# Redesigning a minibinder against a bacterial YubB protein

The target was a bacterial YubB ferredoxin-like domain-containing protein, or possibly one domain of it: MIGCYDFCGHYEWTFGWMERVGGHELVRNYWNEAINHDSQRHARDLIRAEGIPGMLKYWGHTLAEESPDLGFNISYREDVFRIDFHDCPSRGFLLRNGIKHYSDYCDHCMGWTGPMLGEAGYVIDHEHNHQGQCWWEMRPAGAKGGHAAPGSVAGDKDVRLRADWPRDPAALDRYHKANDPDAKTP

The starting binder had 68 residues: MSEEERREERRKKIMYREFKVLFRLADRIGISIDEIMKYVGAYPLYSDEFRELIREYYEEYKRELRRR

Modelled complex:
Amino acid sequence: MIGCYDFCGHYEWTFGWMERVGGHELVRNYWNEAINHDSQRHARDLIRAEGIPGMLKYWGHTLAEESPDLGFNISYREDVFRIDFHDCPSRGFLLRNGIKHYSDYCDHCMGWTGPMLGEAGYVIDHEHNHQGQCWWEMRPAGAKGGHAAPGSVAGDKDVRLRADWPRDPAALDRYHKANDPDAKTP
Amino acid sequence: MSEEERREERRKKIMYREFKVLFRLADRIGISIDEIMKYVGAYPLYSDEFRELIREYYEEYKRELRRR
Repeated sequence: MIGCYDFCGHYEWTFGWMERVGGHELVRNYWNEAINHDSQRHARDLIRAEGIPGMLKYWGHTLAEESPDLGFNISYREDVFRIDFHDCPSRGFLLRNGIKHYSDYCDHCMGWTGPMLGEAGYVIDHEHNHQGQCWWEMRPAGAKGGHAAPGSVAGDKDVRLRADWPRDPAALDRYHKANDPDAKTP
Repeated sequence: MSEEERREERRKKIMYREFKVLFRLADRIGISIDEIMKYVGAYPLYSDEFRELIREYYEEYKRELRRR
């Protein structure tokens, strides 16, 4: 039986082994070939076709499915898309289950999103604490300010808090309602 | 087929595609299926049934190579 979180455990175990037998380059090749170009290829196509609205369609849906307690927040405008993870559904799962074999598990997110977004004309910046909290920030390639300092998202620079950024609560609400038909999810 | 069974089948297809990439990369550096099973196949949360499935994935991967 293979559940959604079996990938999290499999990745944790396999990345460490791959680094030992073939070095970090083997691990990066795996992230790119298996995740970027295979299991997540439709994200690239959607983002290439639609840009930041495509990012919202993709991650608004997948994160709503994977984090029913809404351990994340999405903020965006025409030149930036940002996810703040307060309780990552992937690393949080590993922590809750005591799976701690590969300390750099969170680096795989850059390992597949970096190349994928680059193929779609974007760059990603990212910071994580290995305890299930992180942020991702995507901007068009060549845009100034695409490299936010670690831990710098606060006040008027946090797009979640900008009153002038049109948030589409109906899009996120549609995703949440479609993925929680019972409304009894704790 | 239930919704849960449909999701499980989708996950199996994705996992097989990712194992094919793992096998291809391992072949490039000369690592045998026995070494893969010694380390990757030893993941504590895998069932014995799933360990057998990984070997079946490898045999299918090898059959695909011969057809090419």

The site was mostly helical. Binder helix 1 ran from the target's N-terminal M1 and I2 across a face bearing F7, H10, M18 and Y30, bordered by acidic E33 and D38. Binder helix 2 rested on target W17, the following loop reached target W13 and I99, and helix 3 returned to target I2.

All structures and statements about binding here come from computed predictions of the interface, not from measurements. Each step made replacements in the parent, the best design up to that point.

## Step 1: M to P at position 15, R to F at position 28

Binder M15 nestled among target I2, D6, F7 and H10, while binder R28 had no lasting partner. Introducing proline and phenylalanine was predicted to impair binding, and the parent stayed. The variant could not be placed reliably on the target. Proline lacks the backbone NH that a helix needs and may have distorted helix 1, though neither replacement was tested alone.

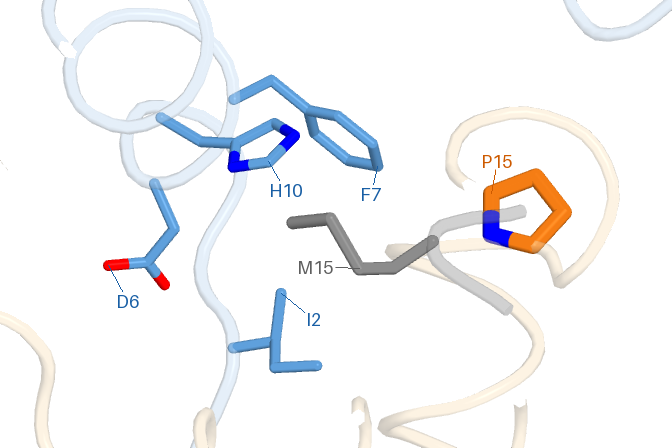
M to P at position 15, overlaid on the parent's pose, with the old side chain gray, the new one orange and target I2, D6, F7 and H10 blue. These views use one predicted model apiece and draw its polar contacts as dashes; the text goes by what most predictions agree on, which may be fewer bonds.

## Step 2: E to D at position 8, I to S at position 31

Binder E8 touched target M1, and binder I31 lay against target W17 and V21. Shortening both left predicted binding about the same, so neither replacement was kept. Binder D8 still met target M1 and hydrogen-bonded to the backbone of I2, whereas binder S31 only grazed the old partners. Gains and losses may have cancelled.

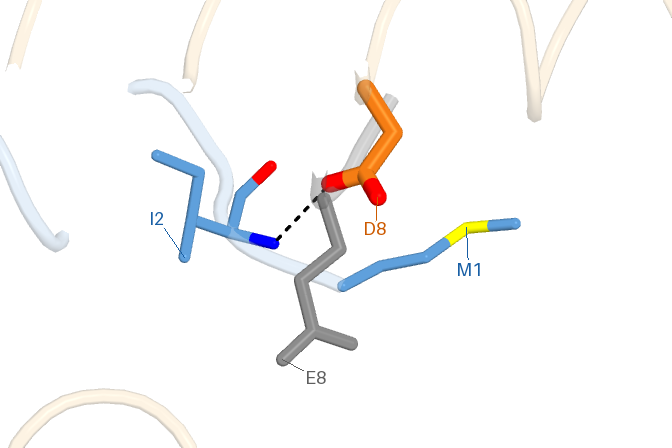
E to D at position 8, beside target M1 and I2.

## Step 3: R to E at position 24, A to G at position 42

Binder R24 formed a salt bridge with target E33, and binder A42 just brushed target W13. Predicted binding hardly moved with glutamate and glycine, and the parent was retained. Neither new residue held a steady contact, suggesting that this salt bridge was dispensable.

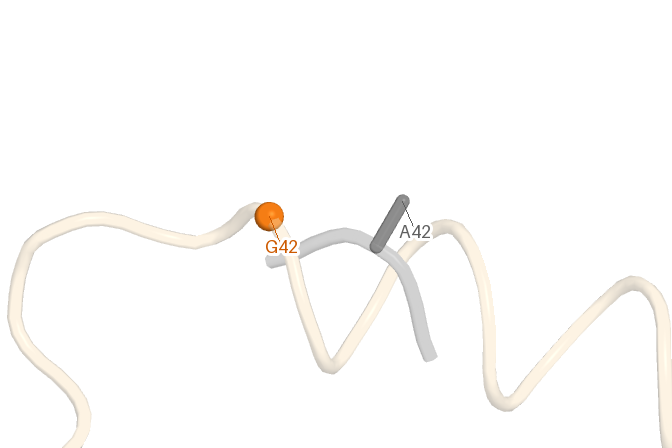
A to G at position 42, with no target residue near enough to draw.

## Step 4: M to N at position 15, F to R at position 19

Binder M15 and F19 both leaned on target H10, with the methionine also covering target I2, D6 and F7. The polar pair was predicted to impair binding severely and was discarded. No trustworthy bound arrangement emerged. Burying an amide and a charge in place of nonpolar side chains was probably costly, since both must shed water.

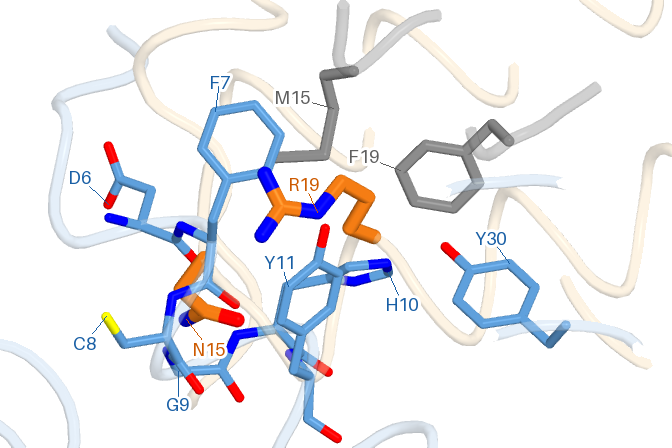
M to N at position 15 and F to R at position 19, overlaid on the parent's pose near target D6, F7, H10 and Y11.

## Step 5: Y to E at position 39

Binder Y39, in helix 2, rested against target W17. Glutamate here was predicted to improve binding, and the variant became the parent. Binder E39 touched target W13 and formed a salt bridge with target R20, while binder Y43 gained a hydrogen bond to target E12. The likely benefit was a charge pairing that neutral tyrosine could not offer.

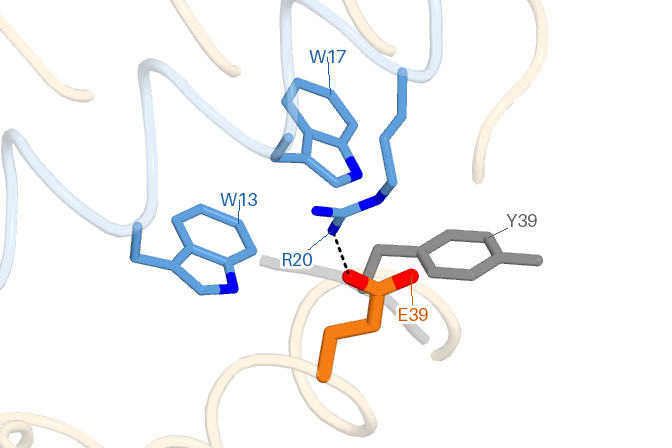
Y to E at position 39, with target W13, W17 and R20.

## Step 6: Y to D at position 46, F to R at position 50

Binder Y46 lay against target H10 and W13, and binder F50 against target I2. Exchanging these rings for charges was predicted to impair binding greatly, so the parent stood. The modelled placement was too uncertain to read contacts from. Lost packing is a plausible cause, but the share of each position is unknown.

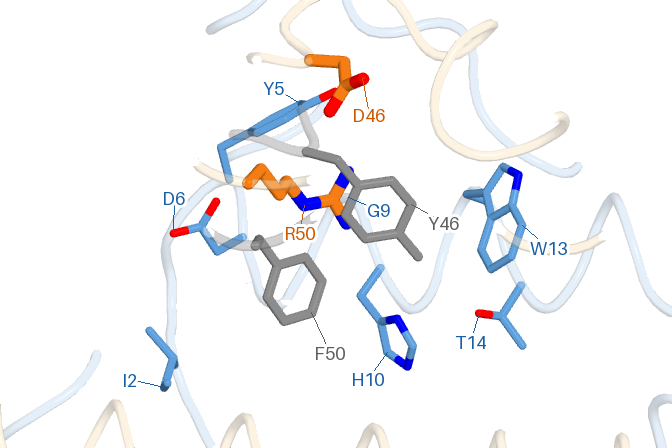
Y to D at position 46 and F to R at position 50, near target I2, D6, H10 and W13.

## Step 7: P to M at position 44, L to Y at position 45

In the binder loop, P44 skimmed target I99, and L45 contacted target G9, F93 and I99. Methionine and tyrosine were predicted to impair binding and were dropped. Binder M44 found no steady partner, and binder Y45 kept only target I99, although helix 1 gained salt bridges. Removing proline may have loosened the loop, but the contacts do not settle the cause.

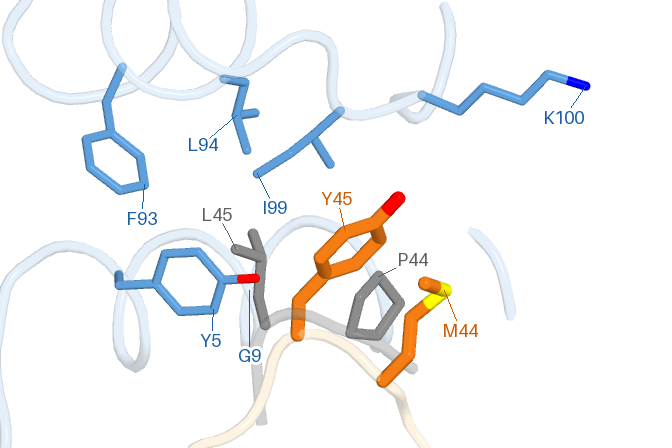
P to M at position 44 and L to Y at position 45, near target Y5, G9, F93 and I99.

## Step 8: V to K at position 21, L to Q at position 45

Binder V21 sat on target Y30 and A34, and binder L45 on target G9, F93 and I99. Lysine and glutamine made no clear difference to predicted binding and were not adopted. Binder K21 added a salt bridge to target D38 and a hydrogen bond to target S39. However, binder Q45 reached only target I99, and binder E18 lost packing against target Y11 and S39, perhaps offsetting the new bonds.

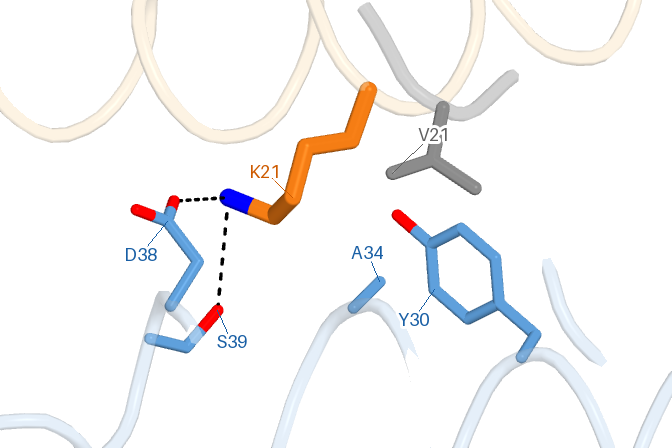
V to K at position 21, with target Y30, A34, D38 and S39.

## Step 9: L to V at position 53

Binder L53, in helix 3, touched target I2. Valine was predicted to impair binding, so leucine remained. Binder V53 still touched target I2, leaving the result unexplained by contacts alone. Valine's shorter reach or weaker preference for helices could have mattered.

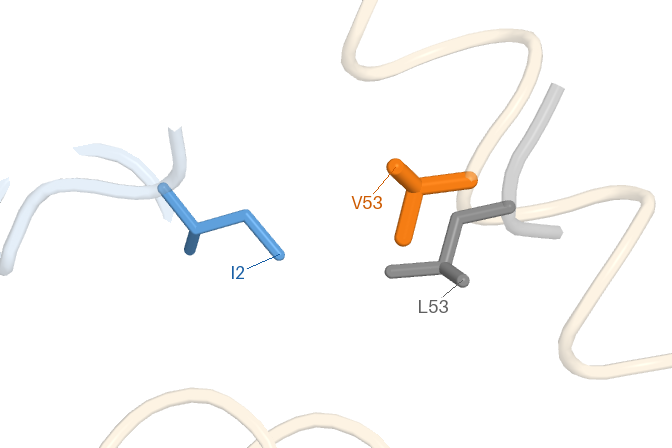
L to V at position 53, beside target I2.

## Step 10: L to Y at position 45, Y to H at position 46

Binder L45 met target G9, F93 and I99, while binder Y46 met target H10 and W13. Together, tyrosine and histidine were predicted to improve binding, and both joined E39 in the parent. Binder Y45 lay against target Y5 and I99. Binder H46 fitted against target G9 and H10 and hydrogen-bonded to target D6 and W13. Elsewhere, binder R10 paired with target E65, and binder E18 bonded to target H10. A compact polar ring probably suited position 46, although this step did not separate the two replacements.

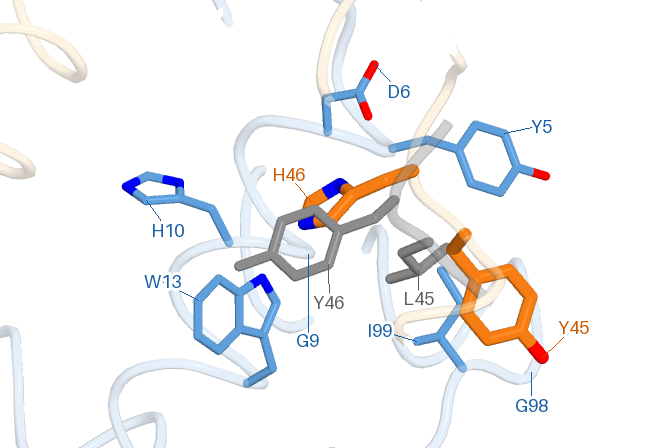
L to Y at position 45 and Y to H at position 46, with target Y5, D6, H10, W13 and I99.

## Step 11: S to L at position 47

Binder S47 hydrogen-bonded to target D6 through both backbone and side chain. Leucine was predicted to impair binding and was set aside. Binder L47 made only glancing contact with target M1 and D6. Both bonds had gone, the likely cost of placing a bulky hydrocarbon where a hydroxyl had met a carboxylate.

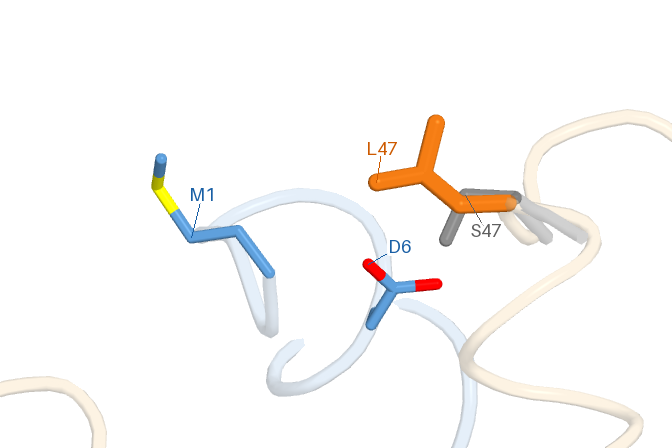
S to L at position 47, beside target M1 and D6.

## Step 12: L to F at position 22, H to Y at position 46

Binder L22 contacted target M18 and Y30, and binder H46 bonded to target D6 and W13. Enlarging both was predicted to impair binding sharply, leaving the parent unchanged. Binder F22 additionally reached target W13, T14 and W17, while binder Y46 packed without histidine's hydrogen bonds. Those missing bonds or crowding at position 22 could explain why broader contact did not help.

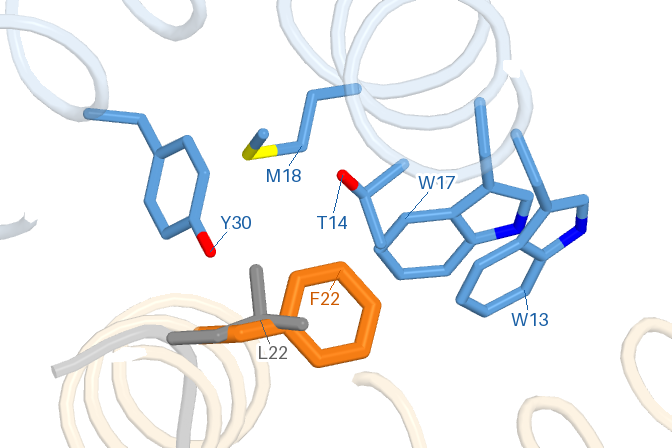
L to F at position 22, among target W13, T14, W17, M18 and Y30.

## Step 13: L to R at position 25, H to R at position 46

Binder L25 rested on target L26 and Y30, and binder H46 sat among target D6, G9, H10 and W13. The two arginines were predicted to impair binding and were not carried forward. Binder R25 gained a salt bridge to target E33 and a hydrogen bond to the backbone of target L26. Yet binder R46 scarcely reached target D6, and binder S47 lost a hydrogen bond to it. The loop's losses may have outweighed the helix's gains.

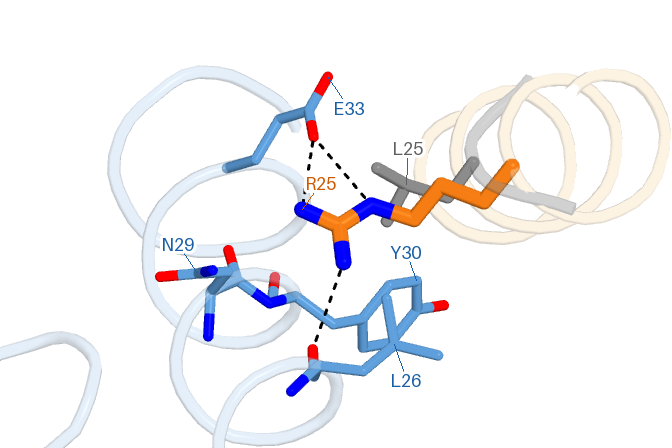
L to R at position 25, with target L26, N29, Y30 and E33.

## Step 14: F to Y at position 19, I to V at position 36

Binder F19 touched target H10 and W13, and binder I36 touched target W17. Adding a hydroxyl to one and trimming the other was predicted to improve binding greatly, giving a new parent. Binder Y19 kept target H10, and binder V36 kept target W17. Binder I29 regained target V21, and binder Y45 traded packing against target Y5 for a hydrogen bond from its own backbone. Binder positions 19, 39 and 46 all lost packing against target W13. The interface may have resettled, but these contacts neither explain the size of the gain nor single out one replacement.

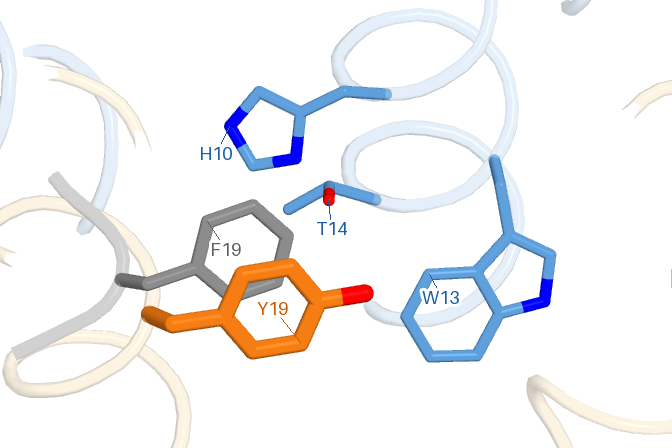
F to Y at position 19, near target H10, W13 and T14.

## Step 15: H to F at position 46

In this parent, binder H46 rested only on target G9. Phenylalanine was predicted to impair binding severely, so histidine stayed. Binder F46 touched target G9, H10 and W13, but the backbone of binder S47 lost its hydrogen bond to target D6. This single replacement showed that histidine mattered to the prediction, possibly because a larger, nonpolar ring displaced the loop.

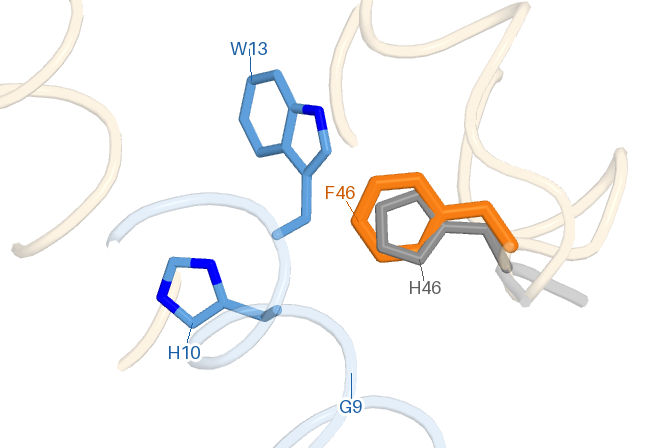
H to F at position 46, with target G9, H10 and W13.

## The resulting design

The best design overall came from step 14: MSEEERREERRKKIMYREYKVLFRLADRIGISIDEVMKEVGAYPYHSDEFRELIREYYEEYKRELRRR

It carried Y19, V36, E39, Y45 and H46. Together these replacements were predicted to improve binding greatly over the start, and the interface was modelled with confidence.

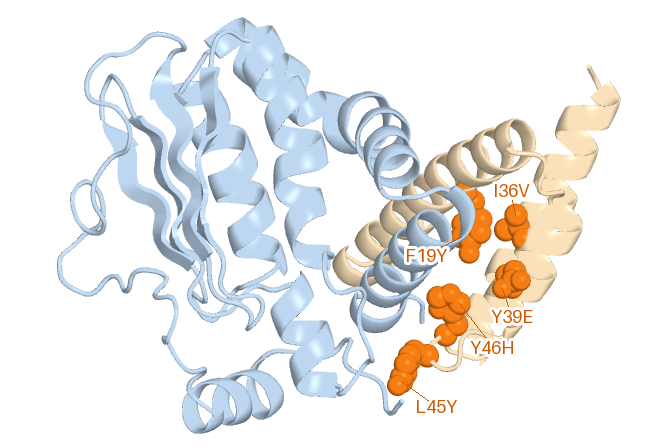
The final complex, with the target pale blue, the binder pale orange and side chains that differ from the start as orange spheres.

## What the predictions favored

The preferred interface had a nonpolar core. Binder I14 and M15 covered target F7, binder Y19 met target H10, and binder L22, L25 and V36 spanned the surface around target W17, M18 and Y30. Binder F50 and L53 flanked target I2, with leucine favored over valine at position 53.

Polar side chains supplied specific pairings. Glutamate was favored over tyrosine at binder position 39, opposite target R20. The binder loop did best with compact histidine at 46 and small, hydrogen-bonding serine at 47, facing target D6. Binder E18 bonded to target H10, Y11 and S39 but was never varied, and binder Y19, V36 and Y45 were supported only as members of pairs.

The predictions argued against proline or asparagine at binder position 15, arginine at 19 or 50, and charges at 46, though all were tested alongside other replacements. Extra salt bridges from positions 21 and 25 brought no net gain in the pairs tried. The clearest things to avoid were a larger, nonpolar ring at binder position 46 and a bulky side chain at 47 that gave up the hydrogen bonds to target D6.